# Substitutions in a nanobody designed against a Vibrio DUF4174 protein

Target, a DUF4174 domain-containing protein from Vibrio (possibly a single domain of it): MKHIILFLLISVFTLPSWADNLLLFINSDDQLQQQQVNVFNHLLFEEKIRGYETVYIIDLAQEQRPFRGEAEYIHDDQGFYSAKYLPTQTPQVMVVGRQGVRQSYRLTDFLGHYLPPSAKEFP

Starting nanobody (VHH): QVQLVESGGGLVQAGGSLRLSCAASGSISSTYSMGWYRQAPGKQRELVAAISSKGRLRYADSVKGRFTLSRDNAKNTVYLQMNSLKPEDTAVYYCNVEIYRDYWGQGTQVTVSS

The predicted pose of the binder on its target:
């Protein structure tokens, strides 16, 4: 019984679909999250993260910061996106399909599906 | 470990050219995106140009058409060819592996005189 339950806790990575949007919720007031977003943006620029309809970065920080990347950037200063999708933490990735949120990940777990083992030690 | 050696900076008259080089250790230039950044005194560091591992290019609007970024995988080196230089291009230029943005060297000074 315990072995079956433990085995079922292994995360299943949802493959990209062009019907899905990818939402990354961040708080750029946190310098560690700024570094983690840099890794995410790098993977977008490398076209390793691909196959989604649109990729959004939704920033919950108090202050808007300069953004450089290919994702659609949203400064969610009034909380509209957080109220709609209810992220439980930052940084958090959500795969959103036609029926709503299909999957949610911690950013580090999401990045782990794209990075080689030697690079997984980054923030 | 990541090792980057920047070179090619100097003093040049407006309208002149310089070529910056960034020699990377091992297979870094073929594995990861690499970029050039610059920082003028009192200003934030800004992206100048980036090249992906597959050759996709991105340029800042202020340098587009004047600067060309290229890669020589046989030498593990990325080059920034800077043509039609302007005084506002004066800055310290830094090479960086995009995924390791927190690893900044001393950079190379480019000074463009009028």
């Amino acid at each position: 019984m315990k072995h079956i339950i433990l085995f079922l806790l292994i995360s299943v990575f949802t493959l990209p679909s062009w019907a899905d949007n990818l939402l990354l919720f961040i708080n750029s007031d946190d310098q560690l999250q700024q570094q983690q977003v840099n890794v995410f943006n790098h993977l977008l620029f490398e076209e390793k993260i691909r196959g989604y309809e649109t990729v959004y970065i939704i920033d919950l920080a108090q202050e808007q910061r300069p953004f450089r990347g290919e994702a659609e950037y949203i400064h969610d200063d009034q909380g509209f996106y957080s109220a709609k999708y209810l992220p439980t933490q930052t940084p958090q990735v959500m795969v959103v399909g036609r029926q709503g949120v299909r999957q949610s990940y911690r950013l580090t777990d999401f990045l782990g599906h794209y990075l080689p083992p030697s690079a997984k030690e980054f923030p | 470990q990541v090792q980057l050696v920047e070179s090619g900076g100097g003093l040049v008259q407006a309208g002149g050219s310089l070529r910056l080089s960034c020699a990377a250790s091992g297979s870094i230039s073929s594995t990861y995106s690499m970029g050039w950044y610059r920082q003028a005194p009192g200003k934030q560091r800004e992206l100048v140009a980036a090249i992906s591992s597959k050759g996709r290019l991105r340029y800042a609007d202020s340098v587009k058409g004047r600067f060309t970024l290229s890669r020589d995988n046989a030498k593990n080196t990325v080059y920034l060819q800077m043509n039609s230089l302007k005084p506002e291009d004066t800055a310290v230029y830094y090479c960086n592996v995009e995924i390791y943005r927190d690893y900044w060297g001393q950079g190379t000074q480019v000074t463009v005189s009028s």

The site centered on the target's helical stretch from N38 to E46. Its F45 lay against binder S33 in CDR1 and A50, S52, R56 and R58 in CDR2, while E46 accepted hydrogen bonds from binder S33 and S53. CDR3 reached target N38, V39, H42 and L115, and a target loop supplied R68 and E70. Numbering runs sequentially along each chain rather than following an antibody scheme.

All structures and binding outcomes here were computed from models of the complex, not measured. Each trial changed the best design so far, called the baseline.

## Trial 1: R58L+D102T

R58L+D102T was predicted to strengthen binding and became the baseline. In CDR2, L58 kept the arginine's packing on target F45 and added G69, which plausibly suited a compact, nonpolar side chain. In CDR3, D102 had grazed target Q35, whereas T102 grazed N38.

The pose shifted, bringing binder Y100 onto target H42, L115 and P116. Binder S33 lost its hydrogen bonds to target E46, and I99 left H42. This trial alone could not divide the credit between the substitutions.

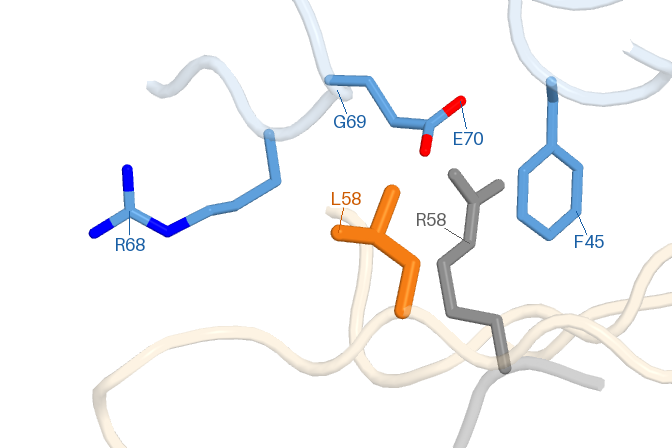
R58L near target F45, R68, G69 and E70, with the old side chain gray, the new one orange and target residues blue. Throughout, dashed lines are the polar contacts of just the one model drawn; some don't hold up in repeat predictions, and the text doesn't count them.

## Trial 2: S33R+L57F

S33R+L57F ranked far worse, so the baseline stayed. Binder S33 had packed on target F45, which L57 only brushed, and the variant found no reliable pose. Arginine may have been too large for the space beside that ring, though the phenylalanine could also have been responsible.

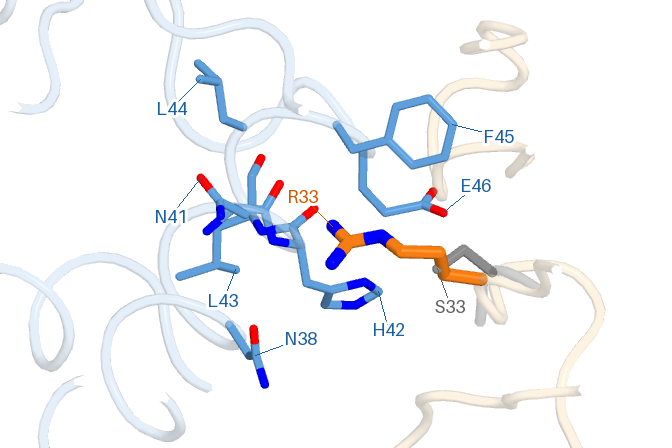
S33R, laid onto the earlier pose, near target H42, F45 and E46.

## Trial 3: T102D

Restoring the aspartate with T102D was predicted to weaken binding, and threonine was retained. D102 packed on target Q35 instead of skimming N38, and the pose moved. Binder S33 regained its hydrogen bonds to target E46, and Y32 reached F122. However, binder R56 lost its salt bridge to E47, L58 left G69 and Y100 left H42. Threonine therefore mattered in this background, perhaps through its effect on the pose.

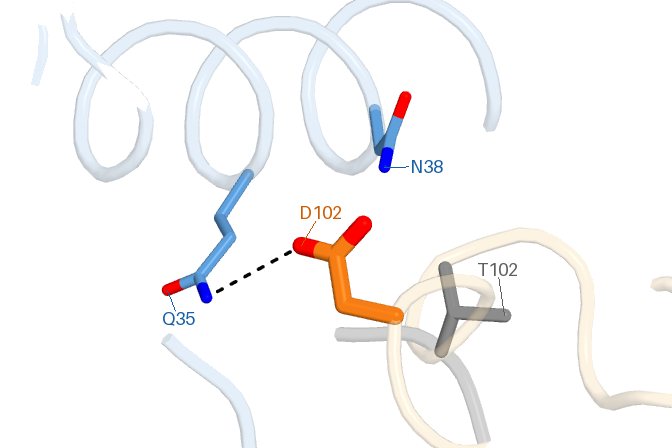
T102D near target Q35 and N38, with the old binder laid onto the new pose.

## Trial 4: K54G+R56S

With K54G+R56S, the design ranked much worse and was dropped. Binder K54 had only just reached target E46 and E47. R56 had done more, packing on F45 and E47, hydrogen bonding to the F45 backbone and forming salt bridges with E47 and E70. The variant could not be placed with confidence. Removing positive charge opposite an acidic patch was a likely cause, although the individual effects were not separated.

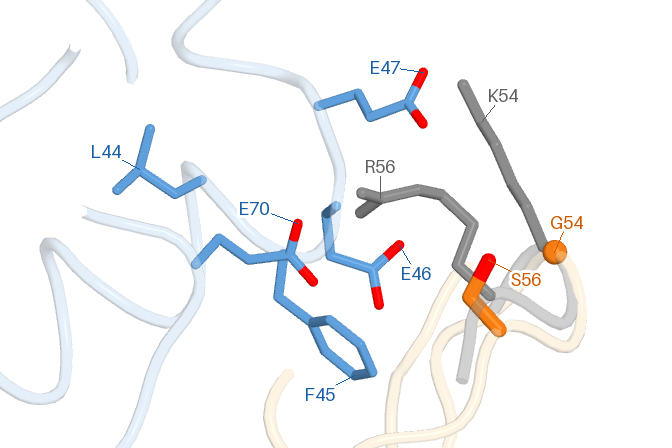
R56S and K54G near target F45, E46, E47 and E70.

## Trial 5: Y100M

Y100M was predicted to weaken binding sharply and was not kept. The CDR3 tyrosine had rested on target H42, L115 and P116, and no dependable pose remained without it. Methionine is hydrophobic too, but its flexible chain probably could not replace a broad, flat ring on this surface.

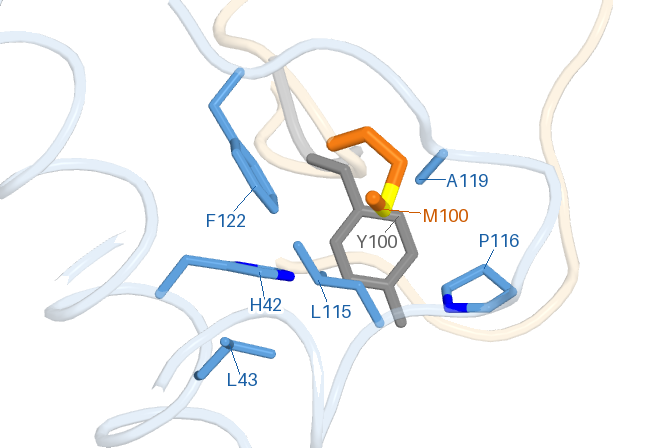
Y100M near target H42, L43, L115, P116 and A119.

## Trial 6: Y32R+S52P

Y32R+S52P fell far below the baseline in the ranking. Binder Y32 had lightly touched target H42 and E46, while S52 packed on F45. The model did not settle on a pose for the variant. Proline might have distorted CDR2 beside F45, but losing the CDR1 aromatic ring was another possible cause.

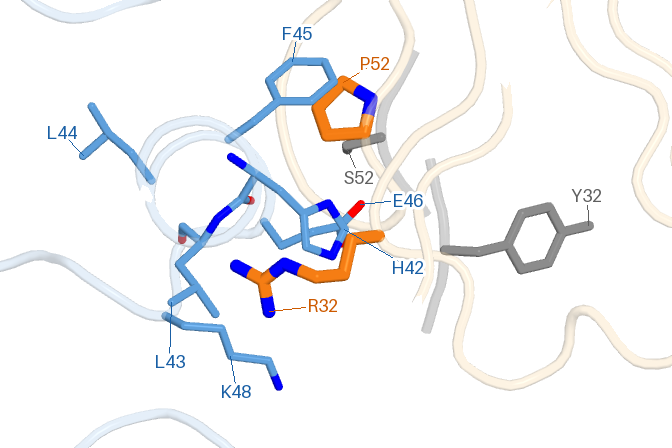
Y32R and S52P, laid onto the earlier pose, near target H42, F45, E46 and K48.

## Trial 7: L58P

L58P ranked far worse, and leucine stayed. L58 had covered target F45 and G69, whereas the proline variant had no convincing placement. Both arginine and leucine had reached F45 from here. Proline is shorter and lacks a backbone NH, so it may have both removed packing and disturbed the strand.

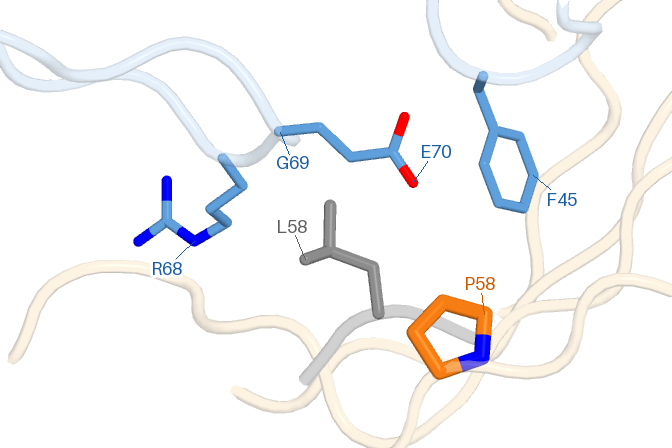
L58P near target F45, R68, G69 and E70.

## Trial 8: I51F

A large loss of binding was predicted for I51F, which was discarded. Binder I51 had made only marginal contact with target F45, so its contacts did not explain why the pose became uncertain. This position usually points into a nanobody's core, where a larger ring could have displaced CDR2.

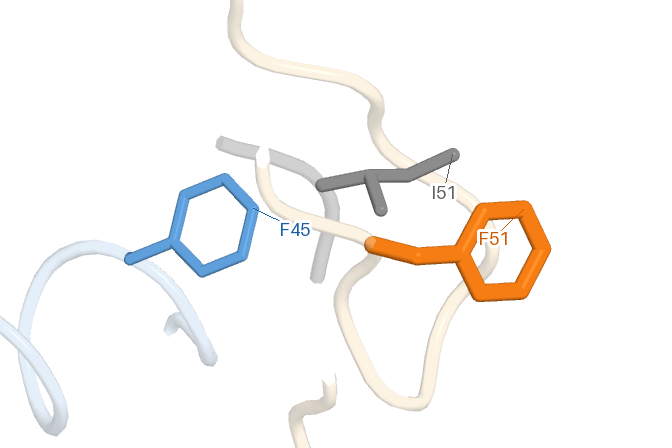
I51F near target F45.

## Trial 9: S33A+S53A

S33A+S53A ranked well below the baseline and gave no trustworthy pose. Binder S33 had packed on target F45, and S53 had hydrogen bonded to E46 through both backbone and side chain. Alanine preserves small size but removes the hydroxyl. That suggested a need for polar partners near E46, without showing which serine mattered more.

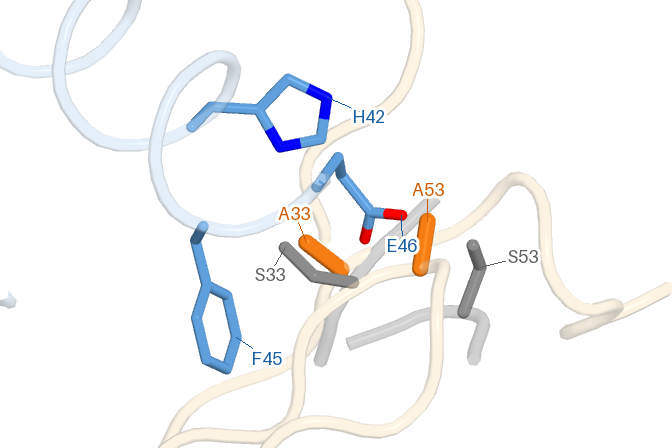
S33A and S53A, laid onto the earlier pose, near target H42, F45 and E46.

## Trial 10: R56N

R56N was predicted to weaken binding greatly, leaving the baseline unchanged. Arginine had bridged target E47 and E70 while contacting the F45 backbone, and with asparagine the pose was unresolved. An amide can donate hydrogen bonds, but this one probably lacked the necessary reach and charge. Unlike in trial 4, the loss could be assigned to position 56 alone.

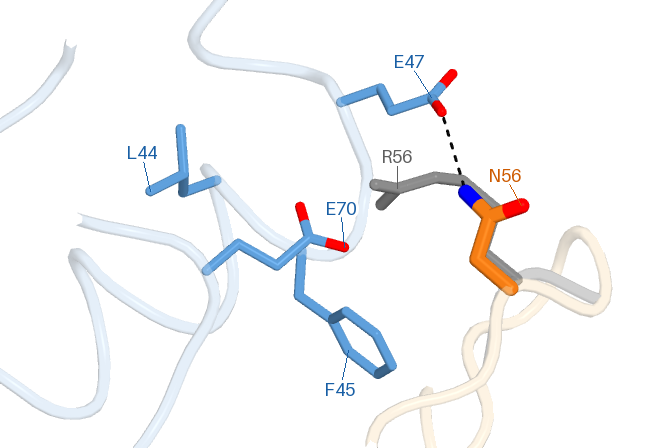
R56N near target L44, F45, E47 and E70.

## Trial 11: S52K+E98F

The pair S52K+E98F ranked far worse and was set aside. Binder S52 had sat against target F45, and E98 in CDR3 against H42. No reliable complex emerged. Lysine may have crowded F45, but the paired change left the effect of phenylalanine at 98 unknown.

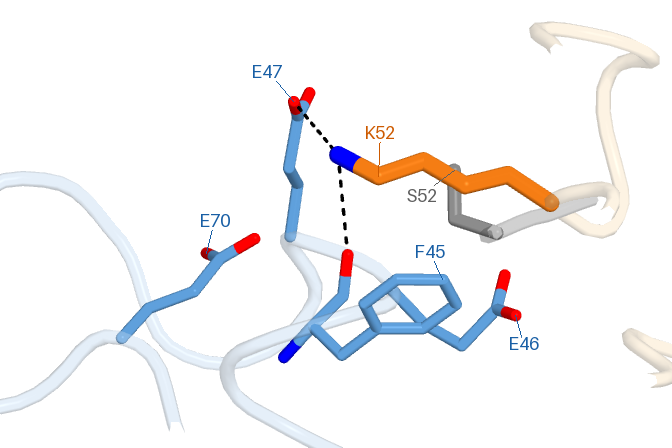
S52K near target F45, E46, E47 and E70.

## Trial 12: R56K

R56K ranked better and became the new baseline. Lysine preserved the hydrogen bond to the target F45 backbone, the packing on F45 and the salt bridges with E47 and E70, giving up only the packing on E47. This supported the idea that the site needed a long, positive side chain. The contacts did not explain why lysine outranked arginine.

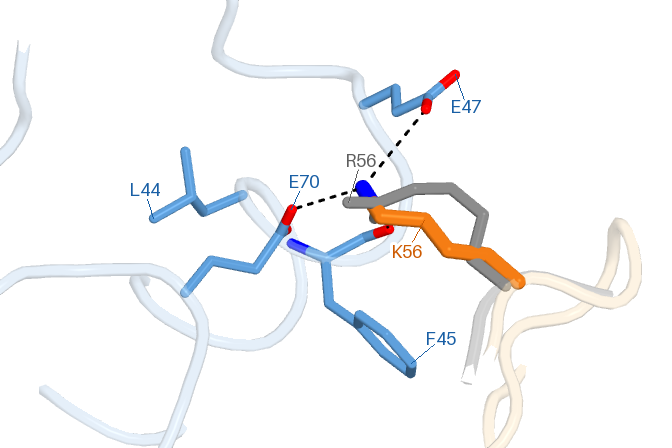
R56K near target L44, F45, E47 and E70.

## Trial 13: T102D

On the K56 baseline, T102D was predicted to weaken binding substantially, so T102 remained. Light contact with target N38 gave way to equally light contact with Q35. Binder S33 gained a backbone hydrogen bond to target E46, but L58 left G69, Y100 left L115 and the binder's own framework E46 left target P66. As in trial 3, the cost seemed to lie elsewhere in the interface.

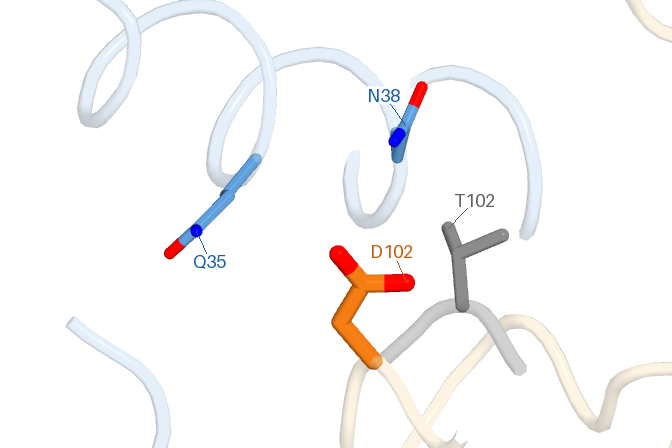
T102D near target Q35 and N38.

## Trial 14: Y100V

Y100V ranked much worse and was not carried forward. In this baseline, binder Y100 had spread across target H42, L43, L115, P116 and A119. Valine merely brushed V39. Together with the methionine result, this suggested that the patch needed a large ring, and that hydrophobicity alone was insufficient.

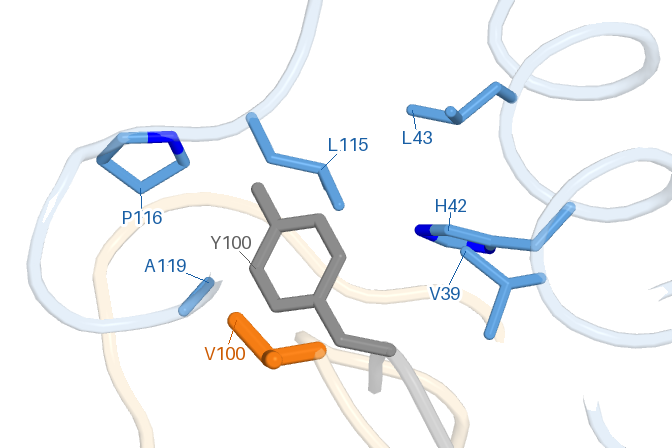
Y100V near target V39, H42, L43, L115, P116 and A119.

## Trial 15: S33Y+A50H

For S33Y+A50H, predicted binding dropped steeply, and the baseline stood. Both small binder residues had packed on target F45, and replacing them with rings left no credible pose. They probably formed a recess for F45 that larger side chains filled, although either substitution might have been enough.

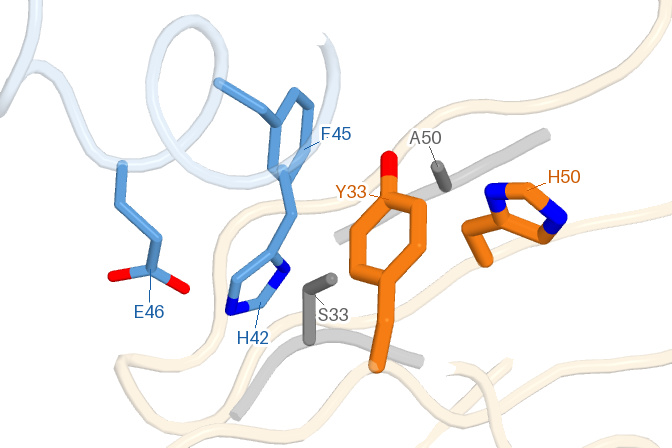
S33Y and A50H near target H42, F45 and E46.

## Trial 16: S53R

S53R ranked far worse, so serine was kept. Binder S53 had held target E46 with backbone and side-chain hydrogen bonds, and the arginine variant could not be confidently positioned. Despite its complementary charge, arginine was probably too long to reproduce that close geometry.

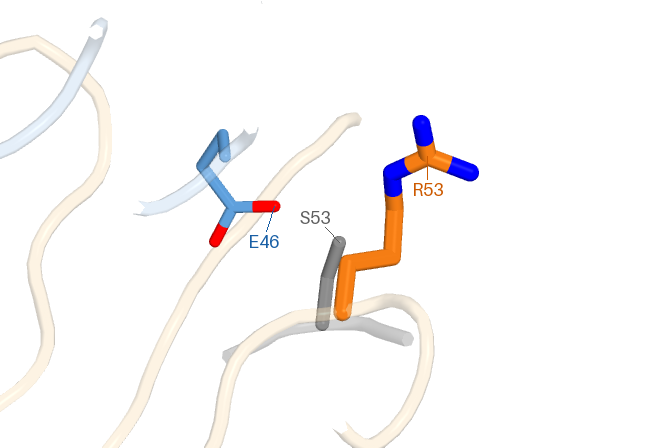
S53R near target E46.

## Trial 17: K56W

K56W was predicted to weaken binding severely and was rejected. Lysine had linked the target F45 backbone with E47 and E70, while tryptophan yielded no well-defined pose. An indole might pack on F45, but it cannot form salt bridges. Every neutral residue tried here had fared badly, consistent with a need for positive charge.

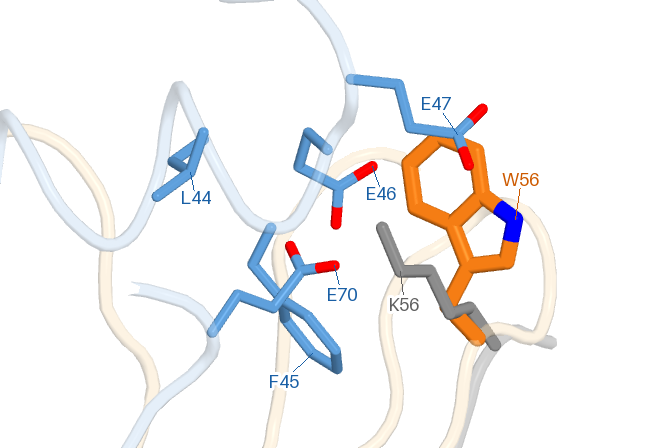
K56W, laid onto the earlier pose, near target F45, E47 and E70.

## Trial 18: E98W+T102D

E98W+T102D was predicted to strengthen binding, and both substitutions were kept. Binder E98 had packed on target H42, and W98 extended that contact to L43. Where T102 had only grazed N38, D102 hydrogen bonded to N38 and H42. Binder S33 gained a backbone hydrogen bond to target E46, and K56 packed on E47. Binder Y100 left H42, and binder E46 left P66.

T102D alone had ranked far worse on this same baseline, so E98W made the difference. It may have helped through broader packing, or by removing a negative charge near D102. E98W was not tried alone, so whether the aspartate added anything beside it remained unknown.

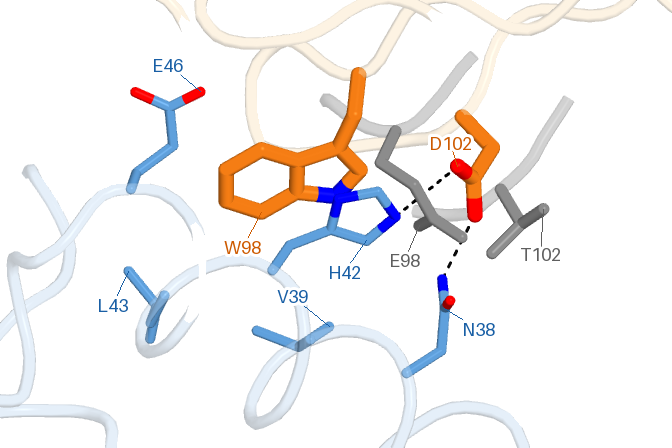
E98W and T102D near target N38, V39, H42, L43 and E46.

## The best design and what the target wants

The design from trial 18 was the best overall: QVQLVESGGGLVQAGGSLRLSCAASGSISSTYSMGWYRQAPGKQRELVAAISSKGKLLYADSVKGRFTLSRDNAKNTVYLQMNSLKPEDTAVYYCNVWIYRDYWGQGTQVTVSS

It differed from the start by R56K+R58L+E98W, with position 102 back at aspartate. It ranked far better than the starting nanobody, although its predicted interface was only moderately confident.

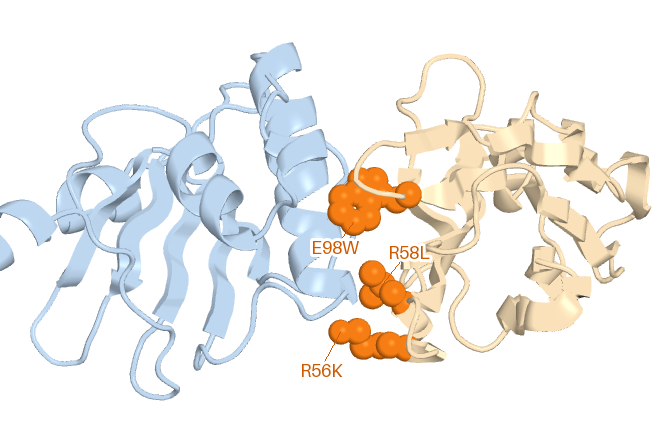
The final complex, with the target pale blue, the binder pale orange and side chains that differ from the start as orange spheres.

Around target F45, the predictions favored small binder residues at 33, 50 and 52, with leucine at 58 extending toward G69. Target E46 was well served by the backbone of binder S33 and the backbone and hydroxyl of S53. The acidic E47 and E70 called for a long, positive side chain at binder position 56, preferably lysine.

In CDR3, the predictions favored tyrosine at 100 over target L115, P116 and A119, and tryptophan at 98 against H42 and L43. Position 102 depended on context: threonine ranked better alongside E98, while aspartate reached target N38 and H42 alongside W98.

The predictions disfavored neutral residues at binder 56, methionine or valine at 100, arginine at 53, phenylalanine at 51 and proline at 58. Bulky residues or proline at the small positions around F45 also looked best avoided, though that evidence came only from paired substitutions.